Designing a minibinder against a bacterial pyridoxamine 5'-phosphate oxidase

This site posed a problem of mixed chemistry: a strand with backbone groups available for pairing, greasy side chains around it, and nearby loops rich in lysine and arginine, all to be met by one small protein. The target was pyridoxamine 5'-phosphate oxidase from unclassified Deltaproteobacteria, and the binder had 63 residues. Every structure and every shift in binding came from computation, with nothing measured.

Target sequence: MDLRTYFEENQGHGVLSTANDKGEVGIAMFAKPHVMDDGTVAFIMQHKLTHANLQTNPHAAYLFIEAEPEGGKKWAGKRLILRMKGEEEDTERLYAMRRHARDPGDKVRFLVFFEVMKVLPLTGTGEEG

Starting binder: SQYEKMTMAELIATLVEMTGEAEAAGVDDPQVDMNANTTKQDLIDNAFELLRDYGEYLSPRFQ

Structure prediction before any mutation:
Amino acid sequence: MDLRTYFEENQGHGVLSTANDKGEVGIAMFAKPHVMDDGTVAFIMQHKLTHANLQTNPHAAYLFIEAEPEGGKKWAGKRLILRMKGEEEDTERLYAMRRHARDPGDKVRFLVFFEVMKVLPLTGTGEEG
Amino acid sequence: SQYEKMTMAELIATLVEMTGEAEAAGVDDPQVDMNANTTKQDLIDNAFELLRDYGEYLSPRFQ
Repeated sequence: MDLRTYFEENQGHGVLSTANDKGEVGIAMFAKPHVMDDGTVAFIMQHKLTHANLQTNPHAAYLFIEAEPEGGKKWAGKRLILRMKGEEEDTERLYAMRRHARDPGDKVRFLVFFEVMKVLPLTGTGEEG
Repeated sequence: SQYEKMTMAELIATLVEMTGEAEAAGVDDPQVDMNANTTKQDLIDNAFELLRDYGEYLSPRFQ
């Protein structure tokens, strides 16, 4: 199953981890990314800790835990190992990609693109147990 | 507000619920950042931000 289909078909909880250039880590709750046609993934984010970290350190990891794992499994999901490759600030493309109406606030949004370095199962090497 | 009475653990759990409800309704950019220096007030501020930005997608129980 390709990554776009996977996220279209699965609900769950996501956490994006980043660090600054001193290695001080942060985590953030993030919804599923948009999977682009070229295989990169994009997150829409505000100018907060995660975005600040990415300005000096392109490395990230996204942990996704499925709400309803298949086959009677207790836990299932994916870990994406990511590297930032670019971003767009407050563009029309960003707001065309959002699935809900633009909020009335003035807050700037960024569309941040990541190369997917690895796709790992939630539980280690992809083996049960 | 109800958030000022919560512990940090309760606030984090509430933020998980809020982001999850928004995501289930189709919102794709709720965001809650944390690090070692995050305070209770930071989490309360984030809850109010989610209500301001996404309250129409959230249960009235969060108001």

At the start, binder V32 and M34 paired their backbones with target M29 and I27. In the preceding loop, binder D29 formed salt bridges with target R98 and R109. The binder's first helix covered target M29, while E49 on its second helix paired with target K48 and K107. Each trial modified the best design so far, the incumbent, and was compared with it.

Trial 1 combined G26Q and Y54W and ranked far lower. The loop glutamine rested against target R99 and made a backbone hydrogen bond with target H100. On the second helix, the tyrosine had lain against that histidine, whereas the tryptophan met target R102. Binder L15 also lost target M29, so the added bulk may have shifted the fit.

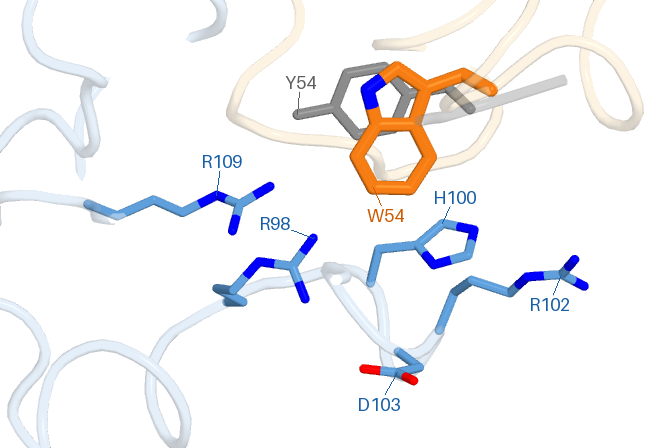
Y54W among target R98, H100, R102 and R109, with the old side chain gray, the new one orange and target residues blue. Dashes in these pictures mark polar contacts in a single prediction; only those that persist from model to model count as bonds in the text.

Trial 2, with E23I, N35D and D53E, came out behind in the prediction. Binder positions 23 and 35 kept their respective neighbours, target A31 and L49, and the longer acid at 53 reached a salt bridge with target R109. Perhaps putting a charge beside a leucine cost more than that bridge returned, but the contacts gave no clear explanation.

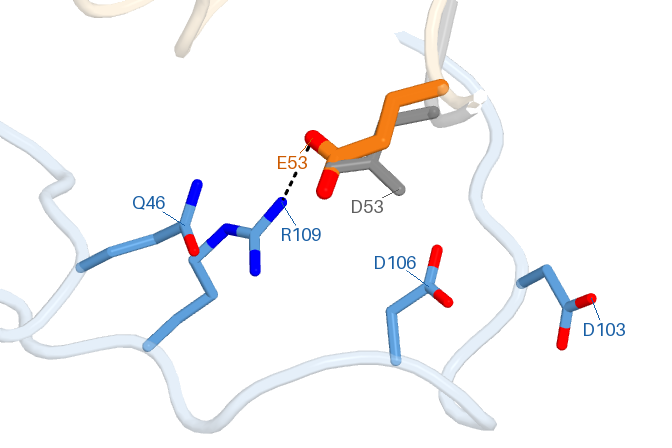
D53E near target Q46, D103, D106 and R109.

In trial 3, I12W, V27Y and N35W ranked far lower. Binder I12 had grazed target M29, while loop residues V27 and N35 had touched target H100 and L49. With large aromatics at these positions, the binder could not be placed reliably. Crowding was plausible, though there were no new contacts to inspect.

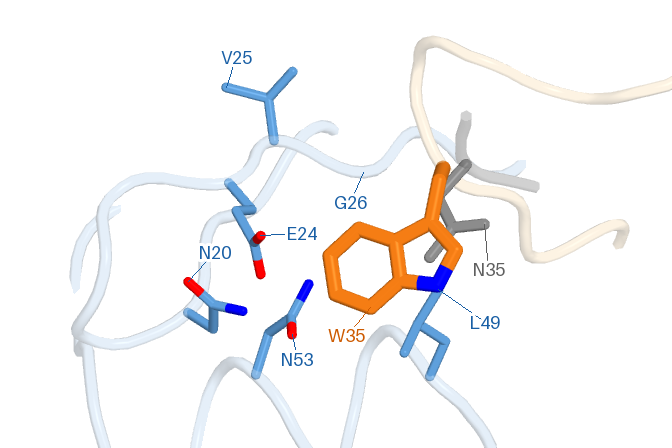
N35W with target V25, G26, L49 and N53.

Trial 4 introduced V16W and D33E, and the design ranked higher. On the first helix, valine had reached only target M29; tryptophan spread across target H13, G14, V15, M29 and I65. Binder T19 and E23 also gained hydrogen bonds to target H13. On the strand, glutamate preserved the aspartate's hydrogen bonds to the side chain and backbone of target T50 and stayed beside target K48 and L49. The broad indole ring probably suited its largely nonpolar patch, although the substitutions were never separated. Both were carried forward.

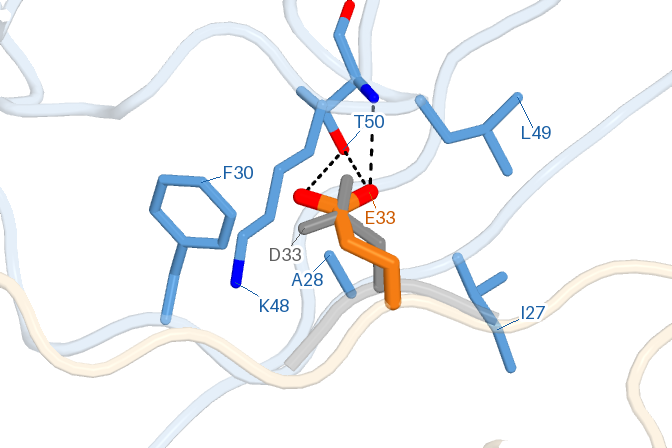
D33E beside target A28, K48, L49 and T50.

Trial 5 made V32S, N35S and R52Y and came out far behind the new incumbent. Serine at 32 kept the backbone pairing with target M29 but offered its greasy side chain a small polar partner. Serine at 35 only brushed target L49. The tyrosine removed a positive charge near target K107, yet merely skimmed target R102. The hydrogen bonds to target H13 also vanished. Poorer nonpolar cover around the strand may have contributed.

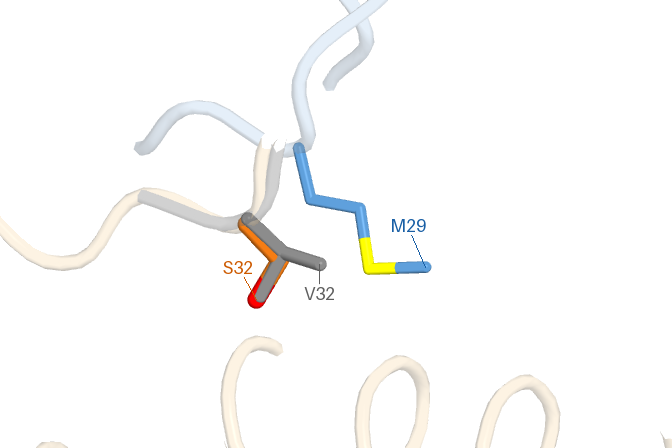
V32S next to target M29.

Q31L and R52W, in trial 6, ranked far lower. Binder Q31 had nestled among target F30, M45 and K48, hydrogen bonding to the backbone of target Q46. Leucine, which has no side-chain amide, gave up those contacts and showed only a backbone hydrogen bond with target M29. The tryptophan found no lasting partner, and binder D29 lost target I44 and H100, suggesting that the loop had been unseated.

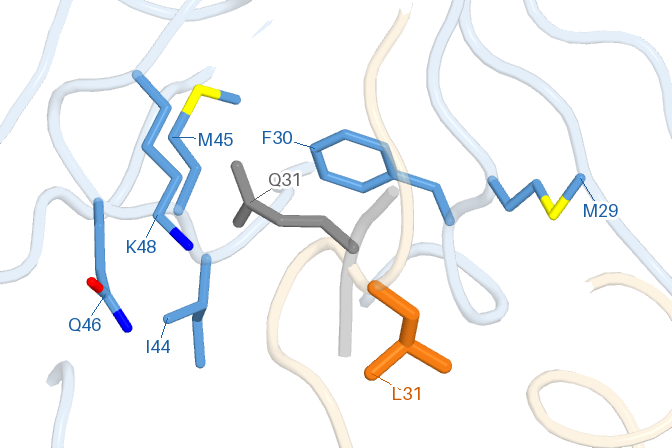
Q31L among target M29, F30, M45, Q46 and K48.

Trial 7 paired A24G with G26M and ranked lower. Neither new residue held onto the target, though the old loop glycine had brushed target R99. Hydrogen bonds from binder E23 to target H13 and binder D29 to target H100 disappeared. The cost may have been conformational, since glycine tends to weaken helices while allowing loops to turn tightly.

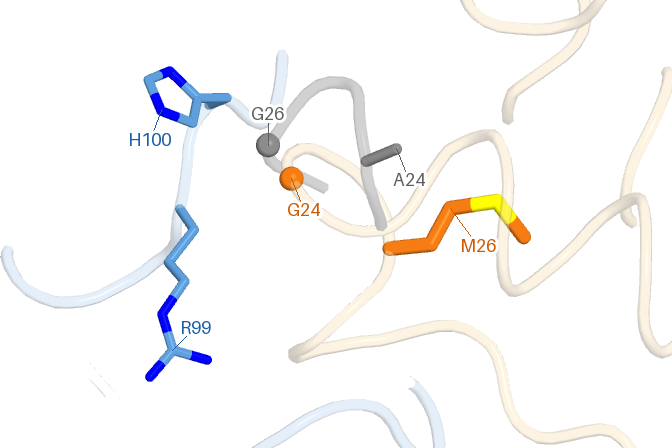
G26M and A24G near target R99 and H100, with the old binder laid onto the new pose.

With W16T, T19I and V32F, trial 8 came out far behind in the prediction. Threonine at 16 retained only target M29 from the tryptophan's broad footprint. Isoleucine at 19 exchanged a hydrogen bond to target H13 for contact with that same methionine, and phenylalanine kept the strand pairing. All the new side chains now converged on target M29, which binder L15 no longer reached. Uncovering the neighbouring patch was a likely part of the loss.

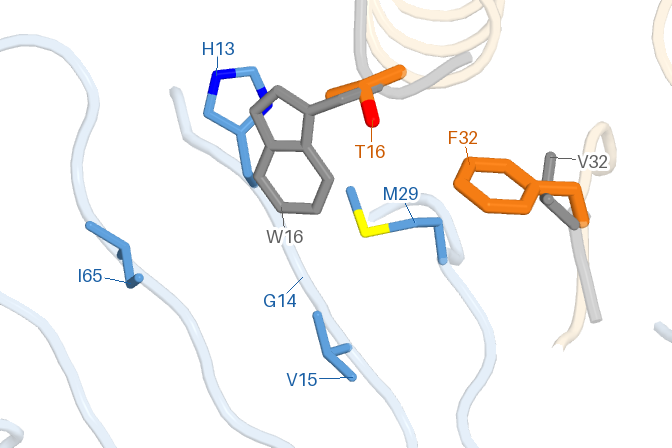
W16T and V32F with target H13, G14, V15, M29 and I65.

Trial 9 brought V27I, E49R and Y54R and ranked far lower. Isoleucine touched target H100 as valine had. Reversing the charge at binder position 49, however, replaced salt bridges to target K48 and K107 with a positive group close to K48. Arginine at 54 lost the tyrosine's contact with target H100 and its hydrogen bond to target R109. Repulsion from this basic surface was the natural inference.

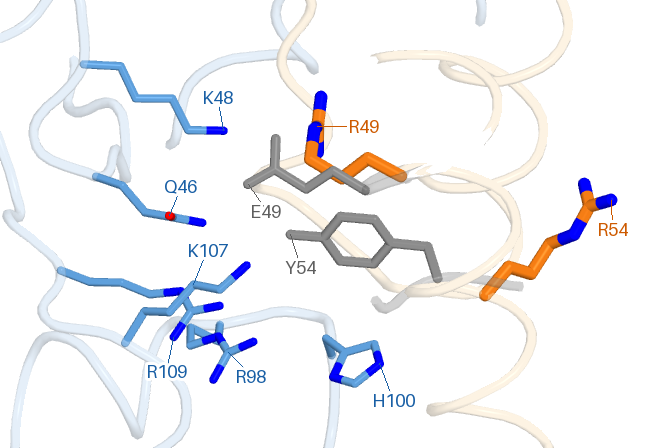
E49R and Y54R with target K48, H100, K107 and R109.

In trial 10, T19I and V32S together came out far behind. Binder position 19 again moved from target H13 to M29, and the serine again preserved the strand pairing. Binder E23 and D29 lost their hydrogen bonds to target H13 and H100, respectively. Intact backbone pairing was evidently not enough, though the loss could not be assigned to either substitution.

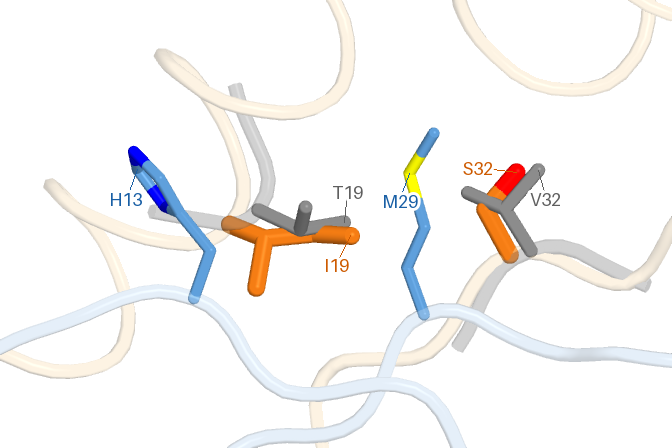
V32S and T19I beside target H13 and M29.

Trial 11 tested E23R and Q31E, which ranked far lower. Arginine stayed against target A31 but lacked the glutamate's hydrogen bonds to target H13 and the backbone of target K32. Glutamate at 31 kept most of the glutamine's contacts, apart from target K48. New hydrogen bonds elsewhere did not compensate. Possibly a charge was costly against nonpolar target F30 and M45, or arginine was unwelcome near the target's lysine.

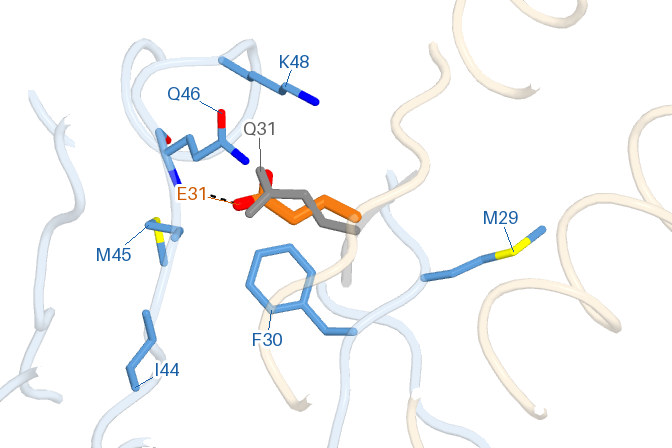
Q31E among target F30, M45, Q46 and K48.

E23Q and R52W left trial 12 behind in the prediction. Glutamine, though close to glutamate in shape, also lost the hydrogen bonds to target H13 and K32, hinting that the carboxylate mattered. Tryptophan removed the like charge near target K107 but made only glancing contact with target P104.

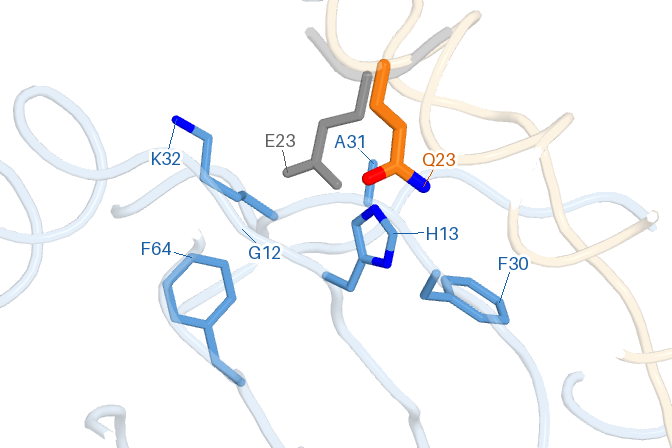
E23Q near target H13, A31 and K32.

Trial 13, with R52H and Y54L on the second helix, ranked far lower. Binder R52 had sat near target K107, and binder Y54 had touched target H100 while hydrogen bonding to target R109. Leucine could supply neither the ring nor the hydroxyl, but no dependable arrangement of the complex emerged, so the cause remained uncertain.

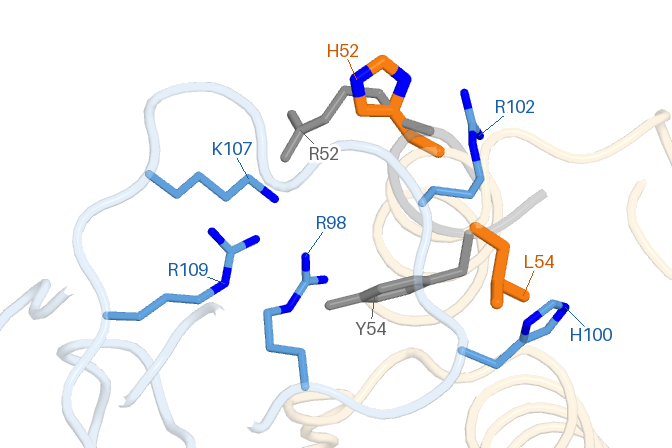
Y54L and R52H with target H100, R102, K107 and R109.

Trial 14 combined T7N, P30R and S59D and came out ahead in the prediction. Binder loop positions 7 and 59 had no stable target contact before or after. Proline at 30 had skimmed target M29, F30 and A31, and arginine just as lightly met target M29 and Q46. Nearby, binder D29 settled against target R98 and R109, and binder E33 gained a hydrogen bond to the backbone of target L49. Removing proline may have let the loop adjust. The hydrogen bonds to target H13 were lost here too, so they appeared dispensable. All three substitutions entered the incumbent.

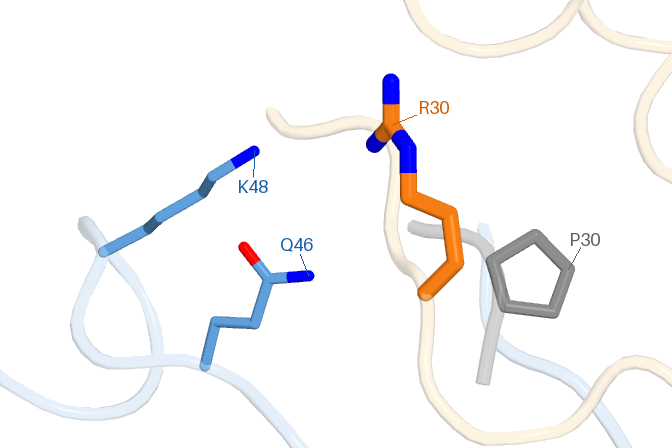
P30R near target Q46 and K48.

In trial 15, M8K and A47V ranked higher. Neither helical position engaged the target steadily in either form. Elsewhere, contacts formed between binder W16 and target I65, binder R30 and target A31, and binder Q31 and target K48, while binder D28 lost a salt bridge with target R99. The substitutions may have acted through the binder's own fold, which these contacts could not establish. Both were kept.

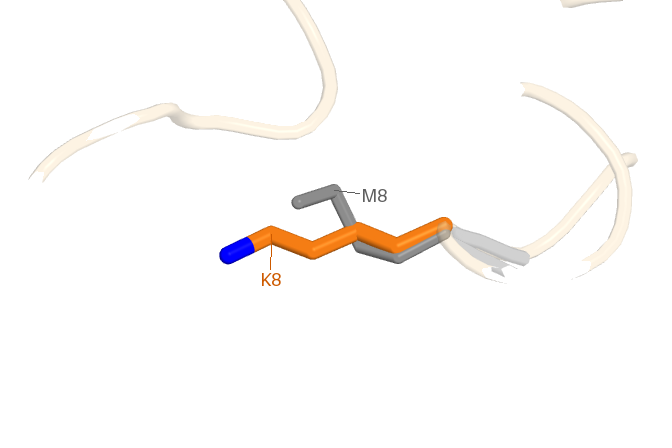
M8K, with no target residue close enough to be drawn.

Trial 16 made R52V and E56L and ranked lower. In the incumbent, binder R52 made a backbone hydrogen bond with target R102, and binder E56 lay against that arginine in a salt bridge. Neither nonpolar replacement maintained a target contact. Salt bridges appeared from binder E23 and D28 to target K32 and R99, respectively, but apparently did not make up for the loss.

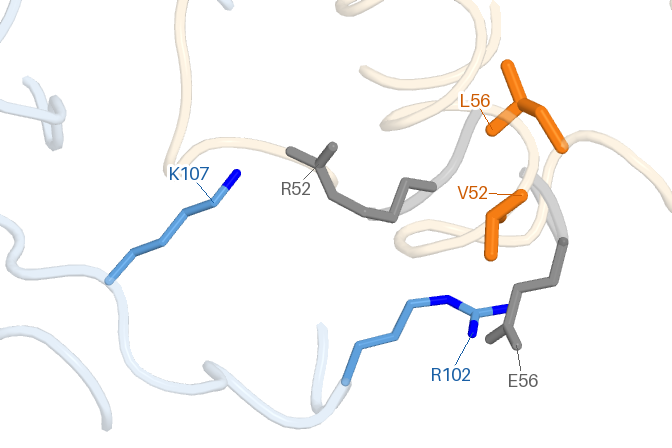
R52V and E56L beside target R102 and K107.

The best design was therefore that of trial 15, carrying T7N, M8K, V16W, P30R, D33E, A47V and S59D. It ranked far higher than the start, and its interface was predicted with confidence.

Final binder: SQYEKMNKAELIATLWEMTGEAEAAGVDDRQVEMNANTTKQDLIDNVFELLRDYGEYLDPRFQ

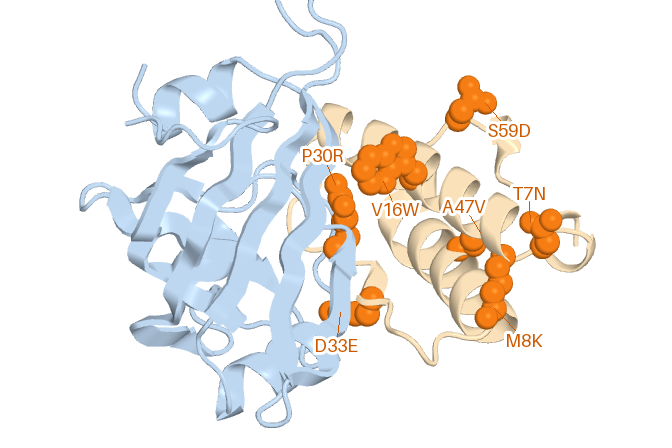
The whole final complex, with the target pale blue, the binder pale orange and side chains that differ from the start as orange spheres.

So what did this target want? The predictions favored a short binder strand, with V32 and M34 paired to target M29 and I27 and an acid at 33 hydrogen bonding to target T50. Beside it, they favored a large aromatic at binder position 16, covering target H13, V15, M29 and I65, and a neutral amide at 31, reaching the backbone of target Q46. Around that core they favored acids: binder E23 at the backbone of target K32, D28 at target H34, D29 against target R98 and R109, E49 against target K48 and K107, D53 against target K107, and E56 against target R102, where binder Y54 and Y57 also rested.

The predictions disfavored designs that put positive charge at binder positions 23, 49 or 54, shrank W16, or replaced G26, Q31, V32, N35 or Y54. Every design lacking binder R52 also fell behind, despite that arginine's closeness to a target lysine. Because substitutions always came in groups, these were patterns rather than verdicts on single residues. Together they favored keeping the strand paired, covering the nonpolar patch beside it, and meeting the basic loops with carboxylates.